# Side-chain replacements in a nanobody designed against a DUF1273 family protein

The target was a DUF1273 family protein from Actinomycetes, possibly a single domain of it. The site studied comprised a helix face, neighbouring strands and adjoining loops. All structures and binding effects described here were computed and have not been confirmed by experiment.

Target sequence: MEHVPPWGRVACTGHRPQHLPTGSQQWLFGEFIRIAVRLREEYGTTIALSGGAAGADLLWAEAAQEAGLTTWLYLPCPDLDARWTRPWRNRLAAAVDGAGRVVMLGTRYCVQLLHERNARLVADSEAVVAAHDPCHRSGGSLSTMRRAWDQHRPILRVDVRNRRTTFVTRRP

Starting nanobody sequence: DVQLVESGGGLVQPGGSLRLSCAASESISRSNLLAWYRQGPGEQRELVAVILRDGSTNYADSVKGRFTISRDNAKNMVYLLMSNLRPEDTAVYYCNRGNIEPWGQGTQVTVSS

A model of the two together, with the target as the first chain:
């Protein structure tokens, strides 16, 4: 790439833990660190945006902090973790504590707030890292990827099943 | 390790007002989320109000327009000003940094004629 415009802010979308292949979280965390370091060093990235969901969203926030990026969390509501296991609730609490900014969309869990949160993630970012199993043909992460395409955001696709990252240009 | 201690509860008549206080043992200036929760008799703990580091706020529908959350970072204090209190506001009120254990002892608010 001879010319790379600055991607100051990079968001993540991806699967919840139950949709990540068994044993893939450690690999994904390491891959997210590698991506975050490259973004910081080569793409001018300073801020990582995360939706705060268990799974890919929190792994991204944790990896970004490890890589020295500032994190911004976009939470649909304060009690999004009400039904999570304690380890994931603790990880959300740590991510909130370490964030440079928290944006809160509403007060109670509802699907509209999830959509609004995802819209804000794309709107406030210059690029998107998508941690996705290509065998899963539906869900919120696919919807957010489509939104990023429609708004001309570059996508770094992280295939969690085949453990491979590809840079996808702004338009197919 | 930040400890949060609630105070200011009491018995009030319907329509009355109270100001709850939450004293933090350490600086809260970097705390991204501070909130008040409440737990009524036989009920689950529920969120009442949230204040973020940038000063923005969110309220449960049941208290909008009646309750005001604020923070004083210099004094390490969080407040909940409750106005036009109703019997259904009767609960133990808790301050927390985002649903994190352990919870404090809380402060009892009882609204009764």
């Amino acid at each position: 790439m001879e010319h790379v415009p600055p991607w100051g802010r990079v968001a993540c979308t991806g699967h919840r833990p139950q949709h990540l292949p068994t044993g893939s979280q450690q690999w994904l965390f390491g891959e997210f660190i590698r991506i975050a370091v490259r973004l910081r060093e080569e793409y001018g990235t300073t801020i990582a945006l995360s939706g705060g969901a268990a799974g890919a969203d929190l792994l991204w926030a944790e990896a970004a902090q490890e890589a020295g990026l500032t994190t911004w969390l976009y939470l649909p509501c304060p009690d999004l973790d009400a039904r999570w296991t304690r380890p994931w609730r603790n990880r959300l609490a740590a991510a909130v504590d370490g964030a440079g900014r928290v944006v809160m969309l509403g007060t109670r869990y509802c699907v509209q707030l999830l959509h609004e949160r995802n819209a804000r993630l794309v709107a406030d970012s210059e690029a998107v890292v998508a941690a996705h199993d290509p065998c899963h043909r539906s869900g919120g992460s696919l919807s957010t990827m489509r939104r990023a395409w429609d708004q001309h955001r570059p996508i770094l696709r992280v295939d969690v099943r085949n453990r491979r990252t590809t840079f996808v240009t702004r338009r197919p | 390790d930040v400890q949060l201690v609630e105070s200011g509860g009491g018995l009030v008549q319907p329509g009355g007002s109270l100001r709850l206080s939450c004293a933090a043992s350490e600086s809260i200036s970097r705390s991204n989320l501070l909130a008040w929760y409440r737990q009524g008799p036989g009920e689950q703990r529920e969120l009442v109000a949230v204040i973020l580091r940038d000063g923005s706020t969110n309220y449960a529908d049941s208290v909008k327009g009646r309750f005001t959350i604020s923070r004083d970072n210099a004094k390490n204090m969080v407040y909940l000003l409750m106005s036009n209190l109703r019997p259904e506001d009767t609960a133990v009120y808790y301050c927390n940094r985002g649903n994190i254990e352990p919870w404090g002892q809380g402060t009892q608010v009882t609204v009764s004629s």

Residues were numbered sequentially along each chain, without an antibody numbering scheme. Each design was made from, and compared with, the best so far, termed the template. The starting nanobody could not be placed on the target reliably.

## Asn32Phe

When Asn32Phe was introduced into CDR1, predicted binding declined. Neither version had a dependable pose, so contacts could not explain the difference. Asn32 was retained.

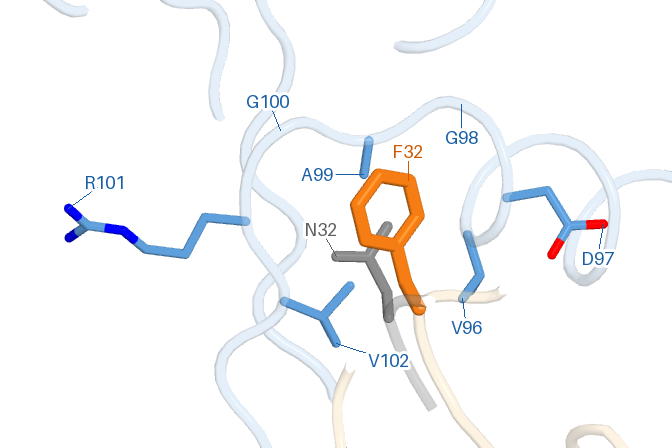
Asn32Phe near target residues Val96 to Val102, with the old side chain gray, the new one orange and the target blue. Only one of the repeated predictions is pictured each time, with dashes for its possible hydrogen bonds; some don't hold up in repeat predictions, and the text doesn't count them.

## Ile100Arg

With Ile100Arg applied in CDR3, modelled binding strengthened. A defined pose emerged, in which Arg100 formed a salt bridge with target Asp97, packed against target Ala93 and hydrogen-bonded to its backbone. Arginine offered a charge that isoleucine lacked, probably anchoring the loop to the helix. This design became the template.

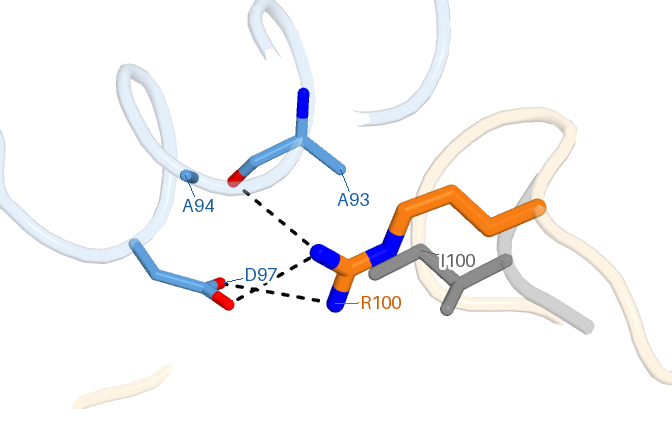
Ile100Arg with target Ala93, Ala94 and Asp97.

## Arg100Lys

For Arg100Lys, the computed verdict was neutral. Lysine lost the hydrogen bond to target Ala93 but kept the packing there and the salt bridge with target Asp97, suggesting that charge mattered more than that bond. Arg100 stayed.

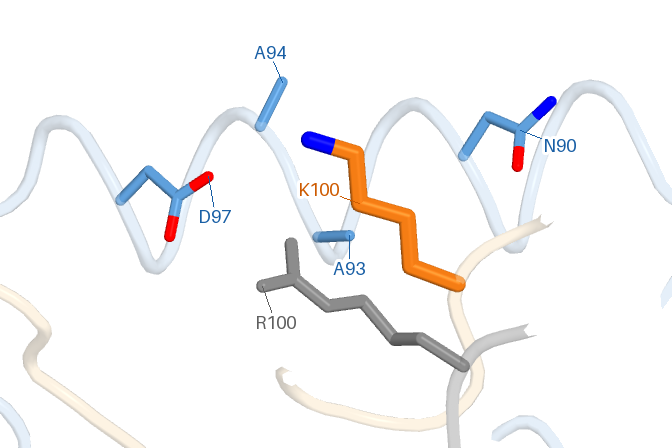
Arg100Lys with target Asn90, Ala93, Ala94 and Asp97.

## Gly98Phe/Arg100Ile

The Gly98Phe/Arg100Ile variant was expected to bind on par with the template. In CDR3, Gly98 had only grazed target Pro78, whereas Phe98 packed against target Pro78, Leu92 and Val96. Ile100 still touched target Ala93 but made neither polar interaction, and binder Leu52 left target Met104. Added hydrophobic burial may have offset these losses. Neither replacement was kept.

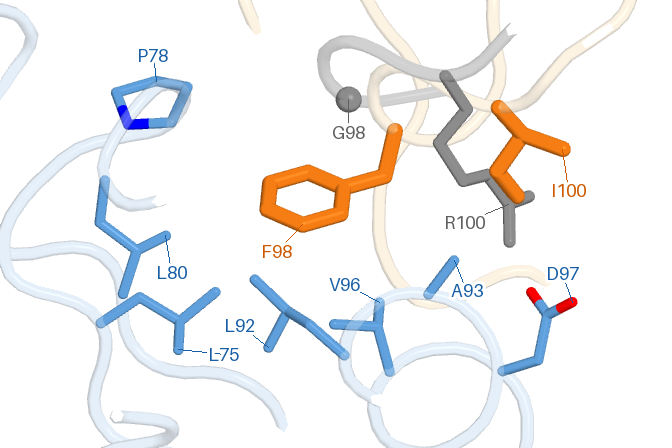
Gly98Phe/Arg100Ile with target residues including Pro78, Leu92, Val96 and Asp97.

## Leu33Tyr

Leu33Tyr, in CDR1, amounted to a large downgrade in predicted binding. Leucine had rested on target Met104, and with tyrosine no reliable pose remained. The bulkier, hydroxyl-bearing ring possibly fitted this apolar contact poorly. Leu33 was retained.

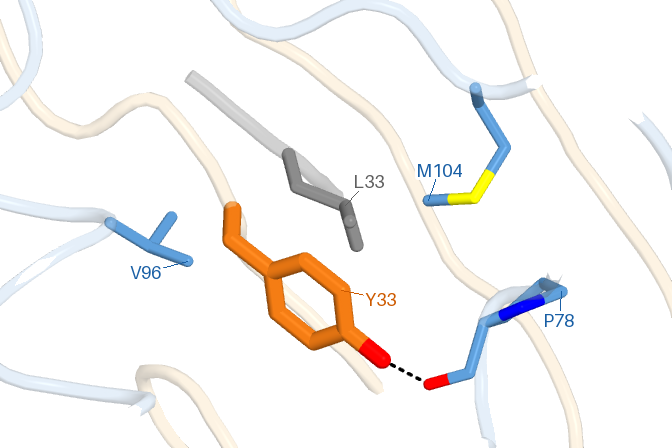
Leu33Tyr with target Pro78, Val96 and Met104.

## Leu33Arg/Val50Ala

When Leu33Arg/Val50Ala was introduced, predicted binding fell sharply. Leu33 had packed on target Met104 and CDR2 Val50 on target Pro78, but the variant could not be placed with confidence. Either a charge on this apolar surface or the smaller alanine could have been responsible. The template was unchanged.

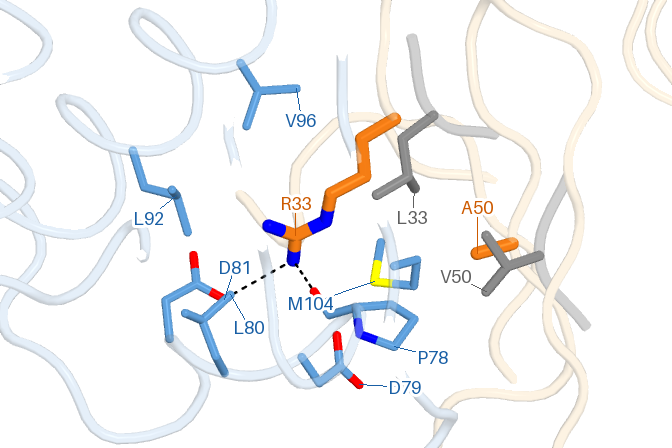
Leu33Arg/Val50Ala with target residues including Pro78, Val96 and Met104.

## Asn99Phe

With Asn99Phe applied in CDR3, computed binding strengthened. Asn99 had touched target Asp79 and made a backbone hydrogen bond to target Arg89. Phe99 packed among target Leu75, Pro78, Leu80, Leu92 and Val96, although binder Val50 lost its packing on that proline. An aromatic ring plausibly suited this hydrophobic patch better than a small amide. Phe99 was carried forward.

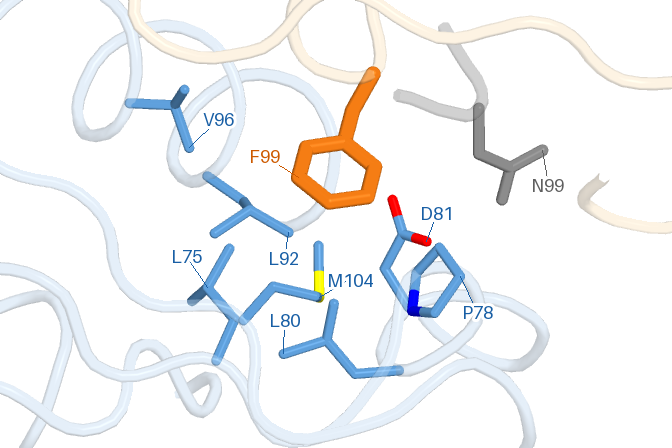
Asn99Phe with target residues including Leu75, Pro78, Leu80, Leu92 and Val96.

## Asn58Val

For Asn58Val, in CDR2, the predicted verdict was favorable. Asparagine had merely brushed the target stretch from Met104 to Thr107, whereas valine packed against Met104, Gly106 and Thr107 within it. A compact apolar group was probably easier to bury there than an amide. Val58 joined the template.

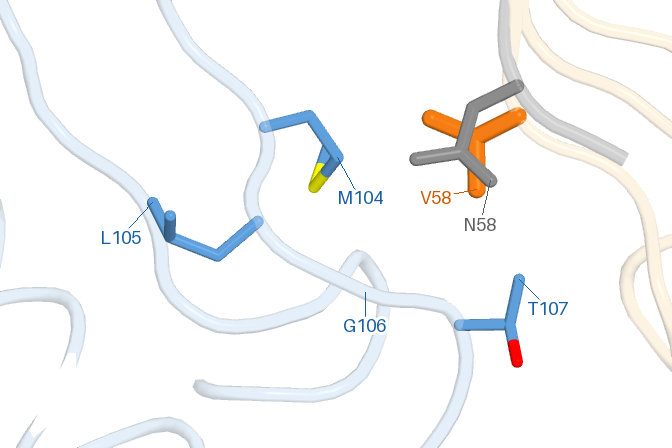
Asn58Val with target Met104, Leu105, Gly106 and Thr107.

## Ser29Ala/Ser31Val

The Ser29Ala/Ser31Val variant was expected to bind more strongly than the template. Neither CDR1 position made steady target contact before or after. Elsewhere, binder Leu33 packed on target Met104, and binder Phe99 traded target Leu75, Pro78 and Leu92 for Asp79 and Ala82. An indirect effect on loop shape was possible, but the contacts did not explain the gain. Both replacements were kept.

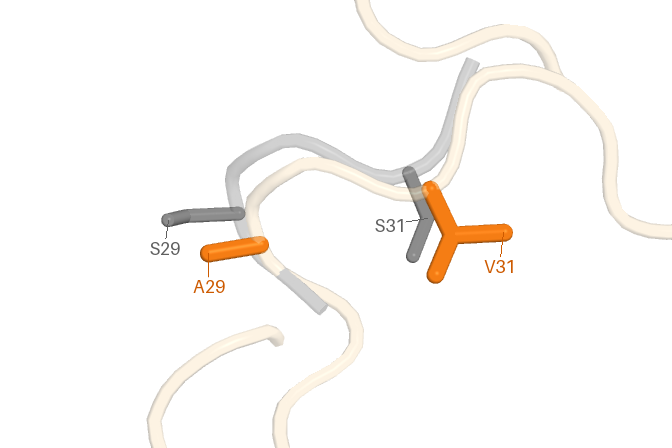
Ser29Ala/Ser31Val, with no target residue close enough to be drawn.

## Val50Tyr

Val50Tyr, in CDR2, represented a major downgrade in modelled binding. Valine had been only lightly touching target Pro78, and tyrosine packed on both that residue and target Met104. However, binder Phe99 lost its contacts with target Asp79 and Ala82 and its backbone hydrogen bond to target Arg89. The large ring may have gained local contact by displacing CDR3. Val50 stayed.

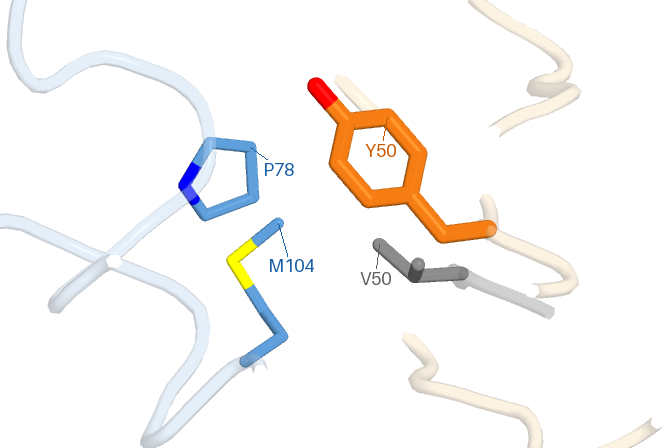
Val50Tyr with target Pro78 and Met104.

## Leu52Asn

When Leu52Asn was introduced into CDR2, predicted binding declined steeply. Leucine had lain along target Val102, Val103 and Met104, whereas asparagine only skimmed the first of these. The pose shifted, and binder Phe99 left target Asp79, Ala82 and Arg89 for Pro78 and Met104. In this setting, the amide apparently gave up strand packing without gaining a hydrogen bond. The replacement was not adopted.

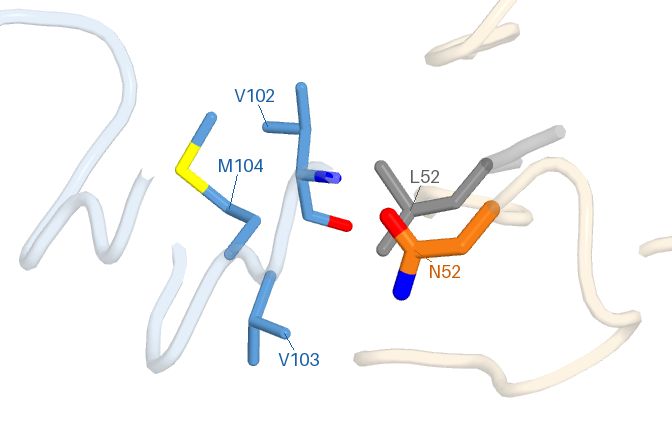
Leu52Asn with target Val102, Val103 and Met104.

## Ser56Glu

With Ser56Glu applied in CDR2, computed binding weakened. Neither side chain engaged the target steadily, so the added charge had no partner there. Binder Val58 gained packing on target Thr107, and the contacts gave no clear reason for the decline. The template was unchanged.

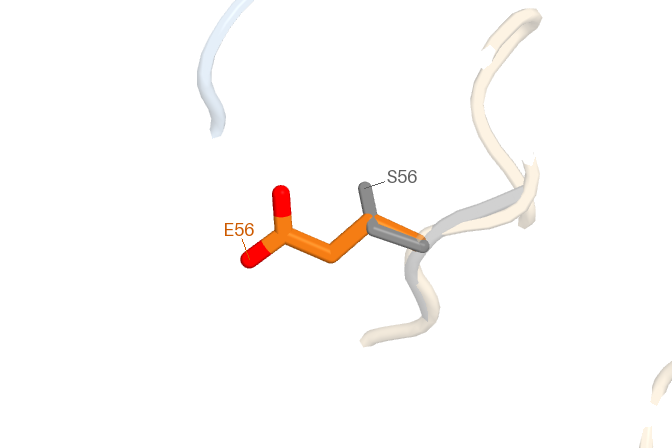
Ser56Glu, with no target residue near enough to be shown.

## Val58Thr

For Val58Thr, the modelled verdict was strongly unfavorable. Valine's packing on target Met104 and Gly106 faded to glancing contact. Binder Asn32 gained interactions with target Val96 and Asp97, but binder Phe99 lost those with target Ala82 and Arg89. Because threonine resembles valine in shape, its polarity was the likely cause, consistent with the poorer result for asparagine here. Val58 was retained.

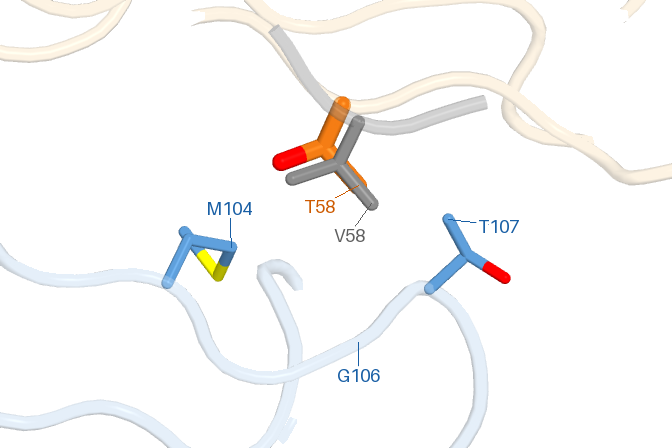
Val58Thr with target Met104, Gly106 and Thr107.

## Leu33Asn

The Leu33Asn variant was expected to bind far more weakly than the template. Leucine's packing on target Met104 was lost along with any dependable pose. Since a small amide had now fared as badly as the larger tyrosine, this position appeared to need a medium-sized aliphatic side chain. Leu33 stayed.

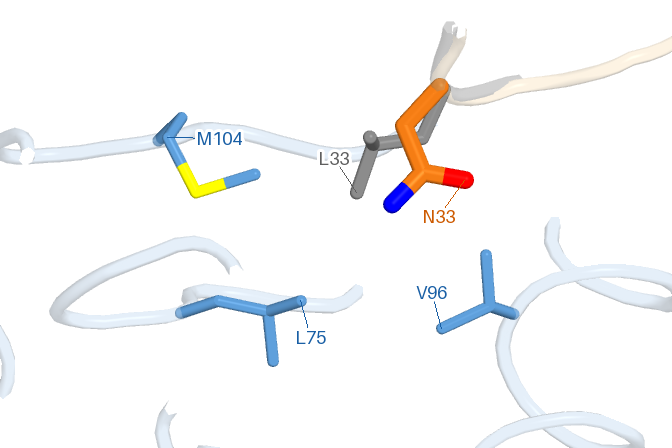
Leu33Asn with target Leu75, Val96 and Met104.

## Leu52Asn/Ser56Glu/Gly98Val

Leu52Asn/Ser56Glu/Gly98Val amounted to an upgrade in predicted binding. In place of leucine's strand packing, Asn52 hydrogen-bonded to the backbone of target Val102. Glu56 formed a salt bridge with target Arg101, which serine had not engaged, as did the unchanged binder Asp54. Val98 packed on target Pro78, which glycine had only grazed.

Binder Leu33 also gained target Val102, and binder Val50 took over from Val58 on target Met104. Binder Phe99 left target Asp79 and Ala82 and sat in the hydrophobic patch. Leu52Asn and Ser56Glu had each been detrimental alone, so the combination probably seated CDR2 where its polar groups could find partners. Gly98Val was not tested separately, and no single replacement could be credited. All three were carried forward.

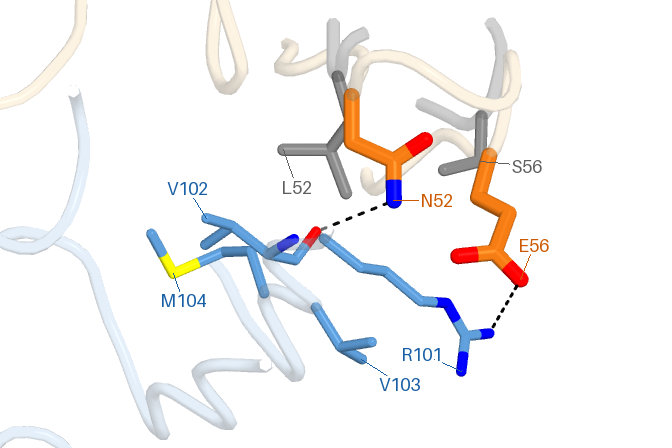
Leu52Asn and Ser56Glu with target Arg101, Val102, Val103 and Met104.

## Asn52Gln/Phe99Tyr

When Asn52Gln/Phe99Tyr was introduced, predicted binding held steady. Gln52 kept the hydrogen bond to target Val102, added another to the backbone of target Met104 and packed on target Val103. Tyr99 preserved most of the ring packing and hydrogen-bonded to the backbone of target Cys77 and Pro78. However, binder Asp54 and Glu56 lost their salt bridges with target Arg101, perhaps cancelling these gains. Neither replacement was kept.

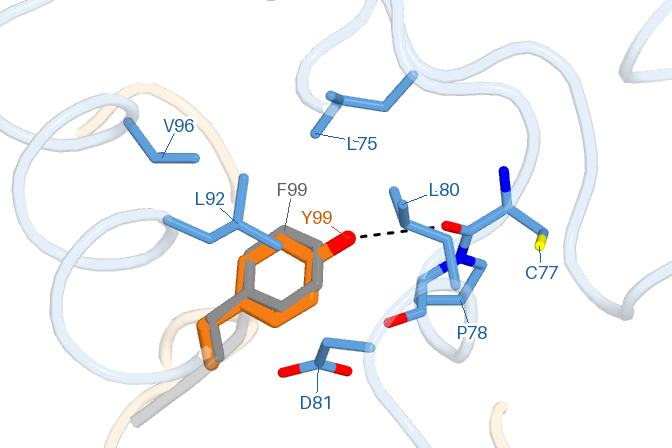
Phe99Tyr with target residues including Leu75, Cys77, Pro78, Leu92 and Val96.

## The resulting design

The best design carried Ser29Ala/Ser31Val/Leu52Asn/Ser56Glu/Asn58Val/Gly98Val/Asn99Phe/Ile100Arg. It was predicted to bind far better than the starting nanobody, with a confidently modelled interface.

Final nanobody sequence: DVQLVESGGGLVQPGGSLRLSCAASESIARVNLLAWYRQGPGEQRELVAVINRDGETVYADSVKGRFTISRDNAKNMVYLLMSNLRPEDTAVYYCNRVFREPWGQGTQVTVSS

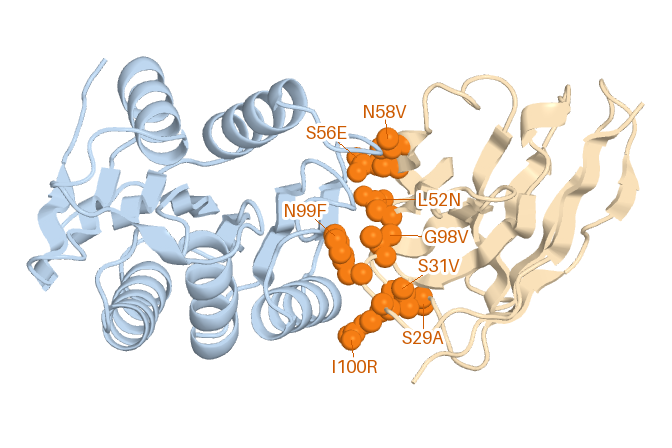
The final complex, with the target pale blue, the binder pale orange and side chains that differ from the start as orange spheres.

## What the target asked of a binder

The predictions favored a hydrophobic centre bordered by complementary charges. Binder position 99 called for an aromatic ring against target Leu75, Pro78, Leu80, Leu92 and Val96. Position 100 suited arginine or lysine facing target Asp97. In the final model, binder Arg97 also paired with that aspartate, and binder Glu101 with target Arg86, although neither was varied.

Around target Met104 and the following loop, the predictions favored modest aliphatic side chains, namely binder Leu33, Val50 and Val58. Binder Asn52 against the strand backbone and Glu56 against target Arg101 were favored only in combination, alongside binder Val98 on target Pro78.

The replacements to avoid, by these predictions, were polar or bulky residues at binder position 33, a large ring at 50 and polar residues at 58. Phenylalanine at binder position 32 was also disfavored, though only tested before a pose was established. Extra local contact did not improve predicted binding when interactions elsewhere were lost in exchange.